# A nanobody against Spiroplasma holo-[acyl-carrier-protein] synthase

The starting design was a 122-residue nanobody (VHH), modelled against a helical face and neighbouring strands of holo-[acyl-carrier-protein] synthase from Spiroplasma. Nothing here was measured: the complexes were predicted, and each effect on binding was estimated from the computed interface.

Target sequence: MSKIGIDIVQIDRIKLEEKYVAQILHPDEYQFFEALTLVEAKKQFLAGRWAAKEAIFKVIDLNIAPKSISIGYKDNKPVVLTDNLSHIEISISHEKDYAVSVALNLVN

Starting nanobody: QVQLVESGGGLVQPGGSLRLSCAASGFTFSDYHMTWVRQAPGKGPEWIADISSDGSRYRDDSTKGRFTISRDNAKNTLYLQMTSLKPEDTALYYCTAIKPIEGNYDYFKFYRGPGTQVTVSS

Backbone model:
């Protein structure tokens, strides 16, 4: 029942056209994306969100879109806010060219 | 200790106007990207407008010219001017304050106020 997932995303694959951004971001996440001014910061953020949501998909049985998952903050750290997924722990890290995320689903 | 306190909500008839305020304390207001978000009963949150930390420009909101965001950095206050209000504008309106953590763009300082209720009804 307990599962771990990991995913890595190459940052230069990120497209900033709205139709692609809208496939990744939950409506509540736009406020963080819009707080970034540099193109590279925007790409790093989106790559991190993509990696996190792909890692989450590896530890859940639901077939949902990335934009259905809301990641917010608690104590300045990213947390999953989606109601039935809020028990999933995540961590996100970047290197220059890549974002990586781990998701941990510890039931009980 | 960070505080965001919204005010100016209330009951208003269709076609009316309201000016919402968000008073901030406990952080350097001019450093923060500010937003207005609303949430109607039974619906998800809806981002309305934002204004950048430099204060010079803001993005168009989803209400297309009926709502105008502004800030006064000298008073540590964010505003939302709402006009031509409609029943579908009924929601809890709250402000957020957002600052990216330099070098770590998945991490943000993030604060949210408790909100002010706007009710548009005949």
């Amino acid at each position: 029942m307990s599962k771990i997932g990991i995913d890595i995303v190459q940052i230069d694959r990120i497209k900033l056209e709205e139709k692609y951004v809208a496939q990744i971001l939950h409506p509540d996440e736009y406020q963080f994306f819009e707080a970034l001014t540099l193109v590279e910061a925007k790409k790093q953020f989106l790559a991190g969100r993509w990696a996190a949501k792909e890692a989450i998909f590896k530890v859940i049985d639901l077939n949902i879109a990335p934009k259905s998952i809301s990641i917010g903050y608690k104590d300045n750290k990213p947390v999953v806010l989606t109601d039935n997924l809020s028990h999933i722990e995540i961590s996100i890290s970047h290197e220059k060219d890549y974002a990586v995320s781990v998701a941990l689903n510890l039931v009980n | 200790q960070v505080q965001l306190v919204e005010s100016g909500g209330g009951l208003v008839q269709p076609g009316g106007s309201l000016r919402l305020s968000c008073a901030a304390s406990g952080f350097t207001f001019s450093d923060y990207h500010m937003t207005w978000v609303r949430q109607a009963p039974g619906k998800g949150p809806e981002w309305i407008a934002d204004i950048s930390s430099d204060g010079s420009r803001y993005r168009d909101d989803s209400t297309k010219g009926r709502f105008t965001i502004s800030r006064d950095n000298a008073k540590n206050t964010l505003y939302l001017q709402m006009t031509s209000l409609k029943p579908e504008d009924t929601a809890l309106y709250y402000c957020t304050a957002i600052k990216p953590i330099e070098g770590n763009y998945d991490y943000f300082k993030f604060y949210r106020g408790p909100g002010t209720q706007v009710t548009v009804s005949s």

Numbering runs sequentially along each chain, not by an antibody scheme. CDR3 supplied most of the interface. Its I98, P100, Y105, F108 and F110 covered a largely hydrophobic patch around target F32, A35, L36 and F45, while its D106 and Y107 reached the strands bearing target Y73, K77, P78, I92 and H94. Binder T96 hydrogen-bonded to target Q31. In CDR2, R59 formed a salt bridge with target E34, and D50 lay close to that same negative charge.

## CDR3 and the edge around target E34

The first design combined R59→D/I98→M/D106→Q in the nanobody, and it ranked lower than the start. No reliable placement on the target emerged, so its contacts could not be read. Binder R59 had been paired with target E34, and an aspartate there would plausibly turn attraction into repulsion, although that replacement was not tested alone.

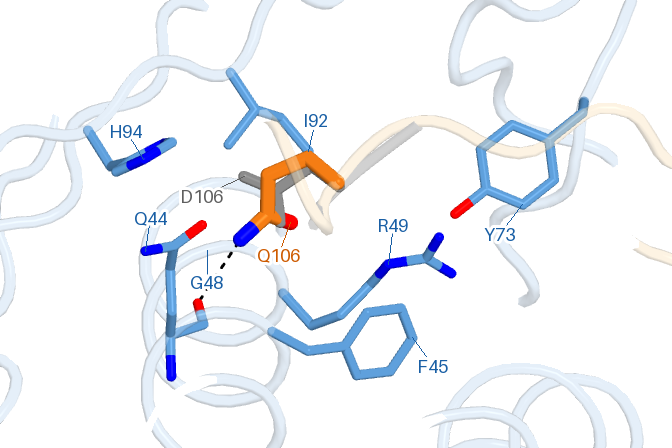
The D106→Q site near target Q44, F45, Y73 and H94, with the old side chain in gray, the new one in orange and target residues in blue. In every panel, a dashed line is a polar contact in that particular model; the text goes by what most predictions agree on, which may be fewer bonds.

With H33→R/Y107→R/K109→P, predicted affinity was far lower than for the start. Binder H33 had rested against target E34 and A35, Y107 had lain on target K77 and P78, and K109 had only grazed target N76. The new complex was too uncertain to interpret. An arginine beside target K77, or a proline restricting the CDR3 backbone, could have contributed to the loss.

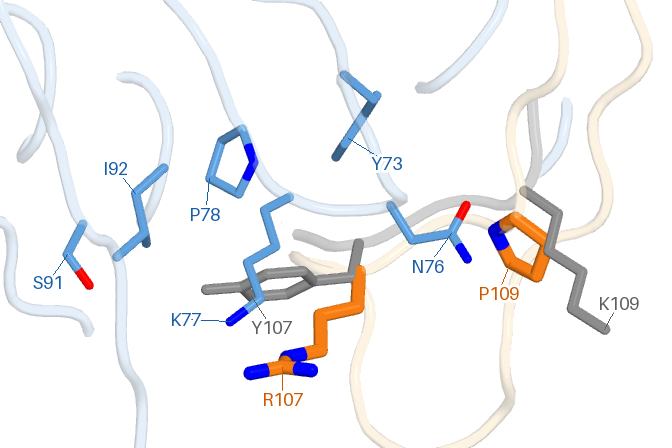
Binder Y107→R and K109→P, shown with target Y73, N76, K77 and P78.

D50→T/F108→I/F110→R was expected to be a weaker binder than the start, and its position on the target was unresolved. It removed the acid near target E34, but also the aromatic rings of binder F108 and F110. Both had touched target F32, and F108 had also reached target L36, F45 and Y73. A smaller branched side chain and a charged one probably covered this patch less well.

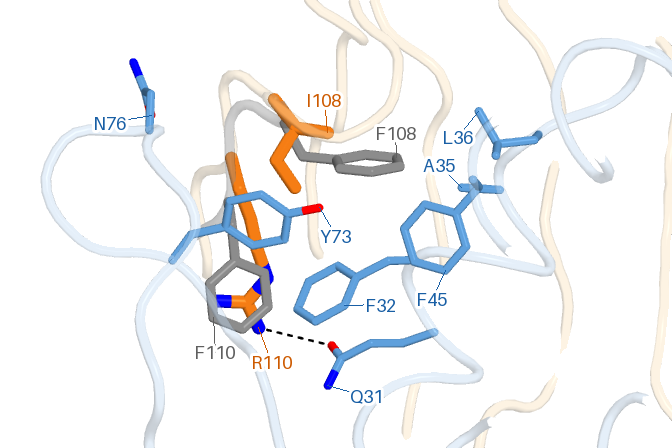
Binder F108→I and F110→R beside target F32, L36, F45 and Y73.

D106→Q, made alone on the starting design, was favored by the calculation. The aspartate had contacted target I92 and hydrogen-bonded to target H94. Glutamine gave up that bond but stayed against both residues and kept the backbone hydrogen bond to target Y73. It also touched target G48 and hydrogen-bonded to the backbone of target Q44 and F45. Its longer, neutral side chain can donate hydrogen bonds, which probably suited this site. Elsewhere, binder D50 no longer sat as close to target E34.

This became the best design so far. It also suggested that the loss in the first design had involved R59→D, I98→M or both.

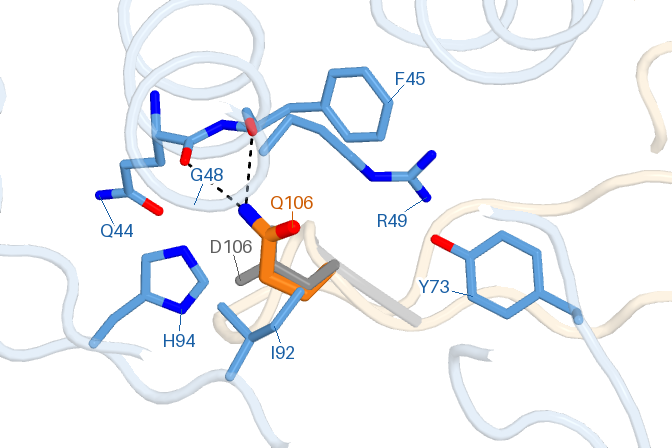
Binder D106→Q among target Q44, F45, G48, I92 and H94.

## The rim near target N76 and L36

Adding K109→I left predicted affinity essentially unchanged, and the replacement was not kept. Isoleucine, like lysine, only brushed target N76, so the position seemed to offer little surface to bury. Binder D50 moved back against target E34, and binder Q106 lost touch with target G48.

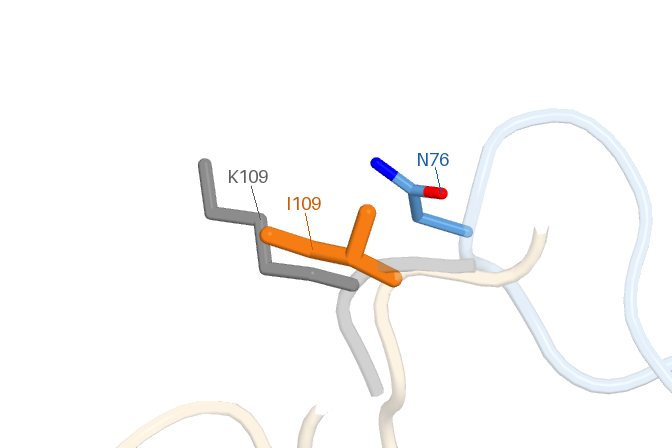
Binder K109→I next to target N76.

The design carrying I98→L/P100→F/Q106→Y ranked far lower than the best design so far and yielded no trustworthy complex. Binder I98 had fitted against target Q31, F32 and A35, and P100 against target A35 and L36. Tyrosine at binder position 106 removed the amide that had bonded to the target backbone. The added rings may have crowded the interface, but the effects could not be separated.

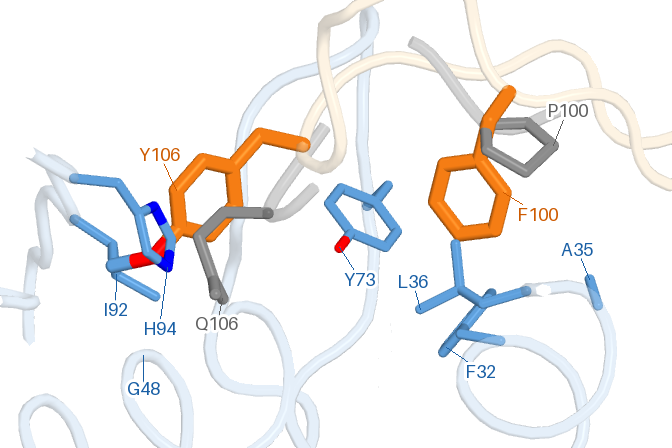
Binder Q106→Y and P100→F with target A35, L36, Y73, I92 and H94.

On its own, P100→M was predicted to bind more weakly. Methionine kept the contact with target L36 but lost the one with A35, while neighbouring binder I101 came to rest on target N76. The compact proline ring may have fitted this surface better, or helped to hold the shape of CDR3.

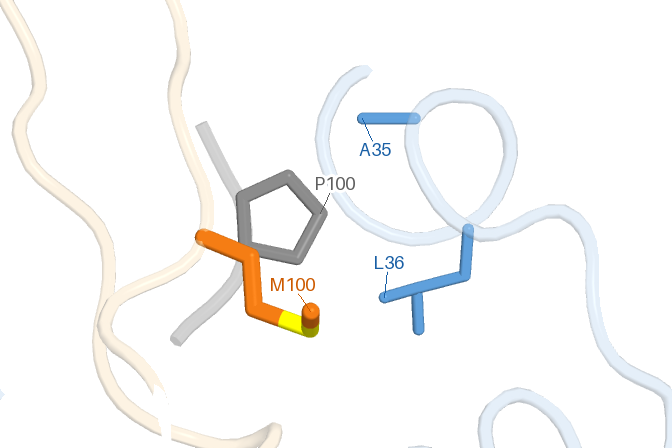
Binder P100→M beside target A35 and L36.

In CDR2, R57→E was disfavored by the calculation. In the best design so far, binder R57 formed a salt bridge with target E34 and a hydrogen bond to its backbone. Glutamate made no persistent contact with the target. The likely cause was the charge reversal, which removed a partner for E34 and placed another acid nearby.

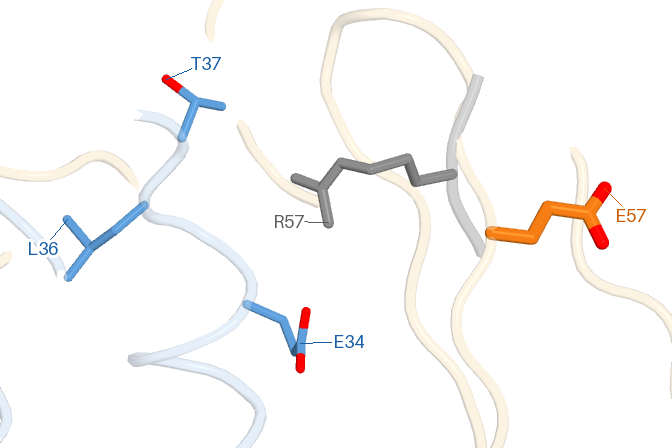
Binder R57→E near target E34, L36 and T37.

## The patch around target F32 and F45

Y105→R gave a far lower predicted affinity than the best design so far. The tyrosine had lain across target L36, A41 and Q44, whereas the arginine variant could not be placed with any certainty. As this was a single replacement, position 105 was clearly sensitive, probably because a charged group is costly to bury against a partly nonpolar surface.

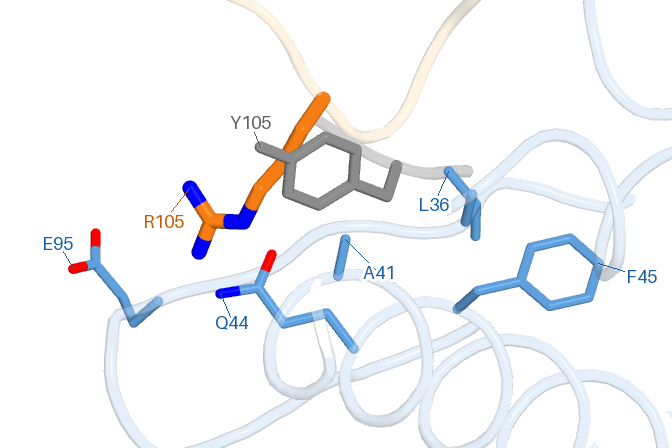
Binder Y105→R, laid onto the earlier design's pose, with target L36, A41, Q44 and F45.

The conservative replacement F108→Y ranked lower. The ring still met target F32, L36, F45 and Y73, and the tyrosine added a hydrogen bond to the backbone of target F32. The contacts therefore did not explain the loss. One possibility was that stripping water from the hydroxyl cost more than the new bond returned.

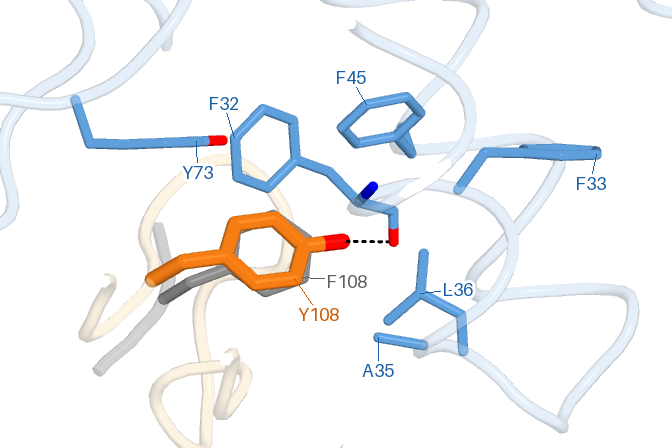
Binder F108→Y among target F32, L36, F45 and Y73.

I98→V/Y107→P/F108→D was expected to be a much weaker binder, and no dependable binding geometry was found. The replacements shortened the side chain facing target Q31, F32 and A35, removed the ring lying on target K77 and P78, and put a charge where binder F108 had met the hydrophobic patch. That aspartate was the most likely cause on chemical grounds, though proline could also have distorted the loop.

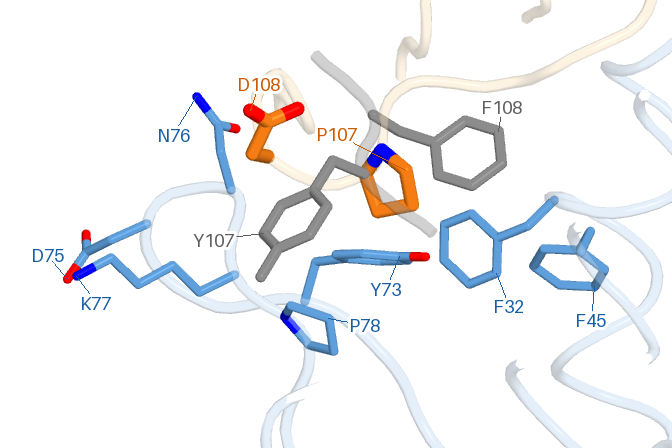
Binder F108→D and Y107→P, overlaid on the earlier design's pose, with target F32, F45, Y73, K77 and P78.

D50→L/Y105→I/Y107→N was predicted to bind much more tightly. Binder D50 had only skimmed target Q31 and E34, whereas leucine settled against E34 and A35 without bringing a like charge. Binder I105 kept the contacts with target L36 and Q44, and exchanged A41 for F45 and H94. Binder N107 lay against target N76 instead of K77 and P78.

The wider interface shifted too. Framework W47 gained contacts with target Y30 and E34 and a main-chain hydrogen bond with target P27. Binder P100 drew away from target A35, and Q106 lost its contact with target G48 and its backbone bond to target Y73. Removing the acid and improving the nonpolar fit were plausible reasons for the gain, but no single replacement could be credited. All three joined Q106 in the new best design so far.

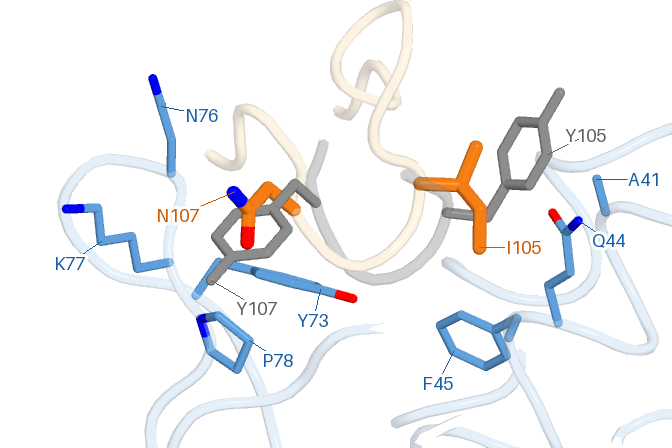
Binder Y105→I and Y107→N with target Q44, F45, N76, K77 and P78.

## From the helical face to target H94

On that background, L50→F/T96→L/F108→V was strongly disfavored, and its contacts were too uncertain to read. Leucine could not reproduce the side-chain hydrogen bond from binder T96 to target Q31. Valine was probably too short to span target F32, L36, F45 and Y73 as binder F108 had, and phenylalanine may have been too bulky beside target E34 and A35.

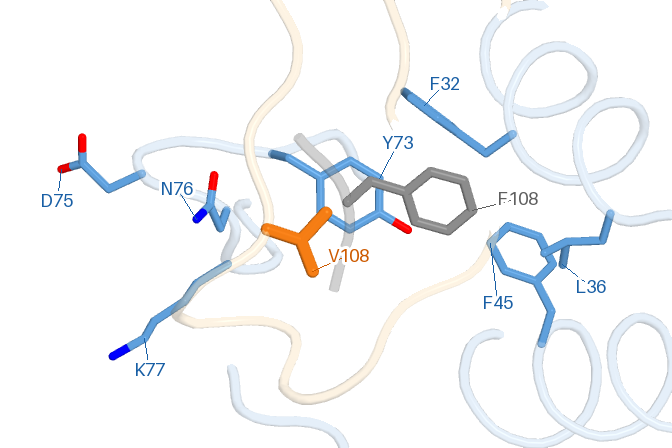
Binder F108→V, placed on the earlier design's pose, with target F32, L36, F45 and Y73.

Predicted affinity was far lower for I98→Q/I105→H/Q106→Y, which had no well-defined position on the target. More polar side chains replaced the isoleucines that had touched target F32 and F45. Binder Q106, by now hydrogen-bonded to target H94 and the backbone of target Q44, was also lost. Tyrosine at position 106 had again accompanied a large drop, though again alongside other replacements.

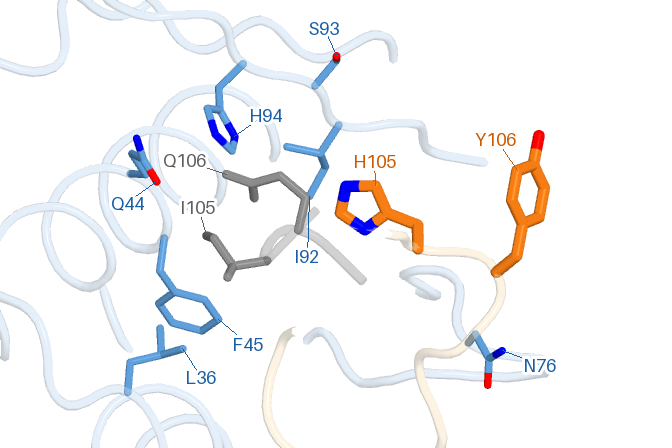
Binder I105→H and Q106→Y, laid onto the earlier design's pose, with target Q44, F45, I92 and H94.

H33→R/I105→E/F108→H ranked far below the best design so far. Binder H33 had touched target A35, while I105 and F108 had both covered target L36 and F45. No credible complex was available for comparison. A charge at position 105 and a polar ring at 108 probably suited that surface poorly, in keeping with the single replacements Y105→R and F108→Y.

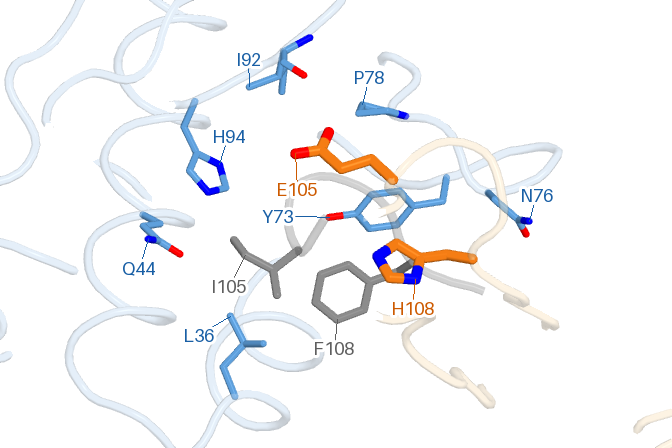
Binder F108→H and I105→E, overlaid on the earlier design's pose, with target L36, Q44, Y73 and H94.

H33→A/Y58→I/I98→V ranked higher and became the best design so far. Each replaced position actually touched the target less. Binder A33 only grazed target A35, I58 lost the tyrosine's marginal contact with target E34, and V98 kept target F32 but not Q31 or A35.

The new contacts lay elsewhere. Framework V37 met target Q31, and binder R57 gained a contact with target T37 and recovered its hydrogen bond to the backbone of target E34, although binder T35 lost a hydrogen bond to target Q31. Smaller side chains may have let their neighbours settle closer, but the share of each replacement remained unknown.

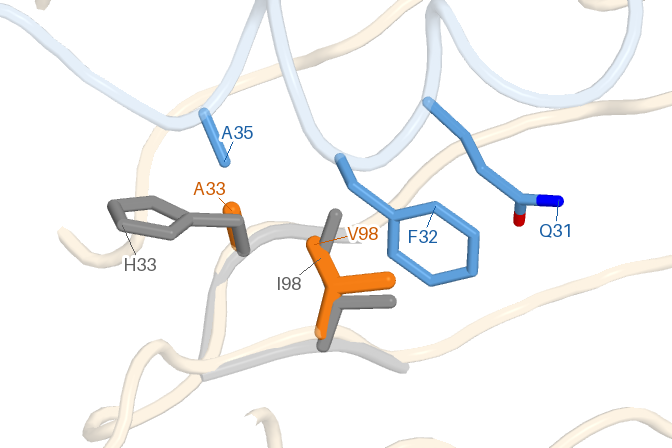
Binder I98→V and H33→A beside target Q31, F32 and A35.

I101→L/I105→Y/Q106→D, which restored the starting residues at positions 105 and 106, was predicted to bind more weakly and was not kept. Binder L101 touched target N76 as isoleucine had. Y105 retained target Q44 but traded F45 and H94 for A41. D106 kept the hydrogen bond to target H94 and regained the backbone bond to target Y73, while losing target S93 and the bond to the Q44 backbone. Binder F108 also lost a main-chain hydrogen bond with target N76. The result agreed with the earlier preference for glutamine at 106, without isolating it.

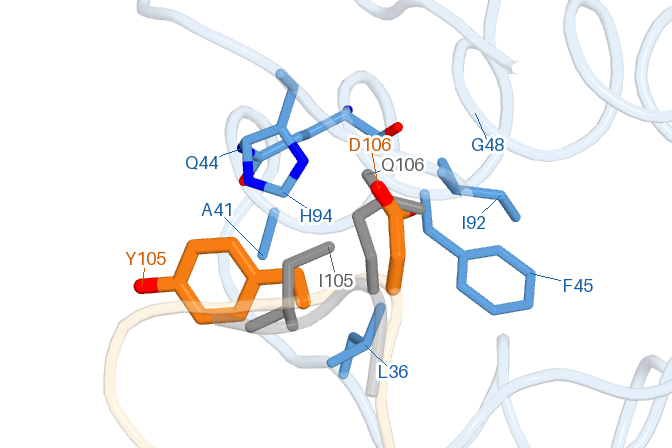
Binder Q106→D and I105→Y with target A41, Q44, F45, I92 and H94.

## The whole interface

The best design overall carried H33→A/D50→L/Y58→I/I98→V/Y105→I/D106→Q/Y107→N. It ranked far higher than the start, and its interface was predicted with confidence.

Final nanobody: QVQLVESGGGLVQPGGSLRLSCAASGFTFSDYAMTWVRQAPGKGPEWIALISSDGSRIRDDSTKGRFTISRDNAKNTLYLQMTSLKPEDTALYYCTAVKPIEGNIQNFKFYRGPGTQVTVSS

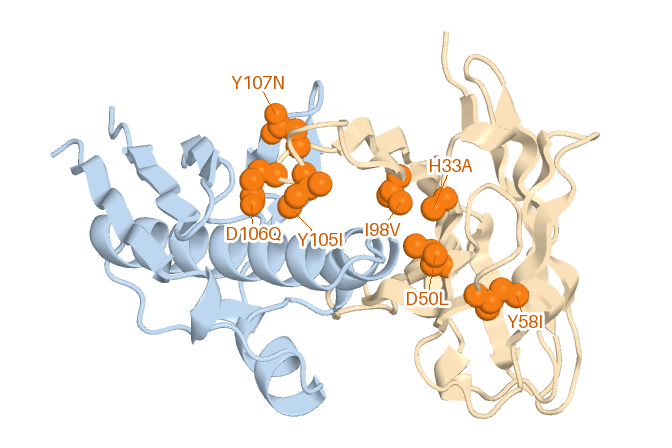
The final complex, with the target in pale blue, the binder in pale orange and side chains that differ from the start as orange spheres.

The predictions favored nonpolar cover for target F32, L36, F45 and Y73, built around binder F108 and supported by V98, P100, I105 and F110. At binder position 106 they preferred glutamine, whose amide reached the backbone of target Q44. Around target E34 they favored arginine at binder position 57, with R59 retained and an uncharged leucine at 50. Binder T96 and framework V37, P45 and W47 extended the interface along the target from H26 to E34. A33, L50, I58, V98, I105 and N107 were supported only as members of groups.

Single replacements argued against an acid at binder position 57, methionine at 100, arginine at 105 and even an added hydroxyl at 108. Combined replacements suggested, less firmly, avoiding an acid at 59 or 105, arginine at 33, tyrosine at 106, and smaller or polar side chains at 108.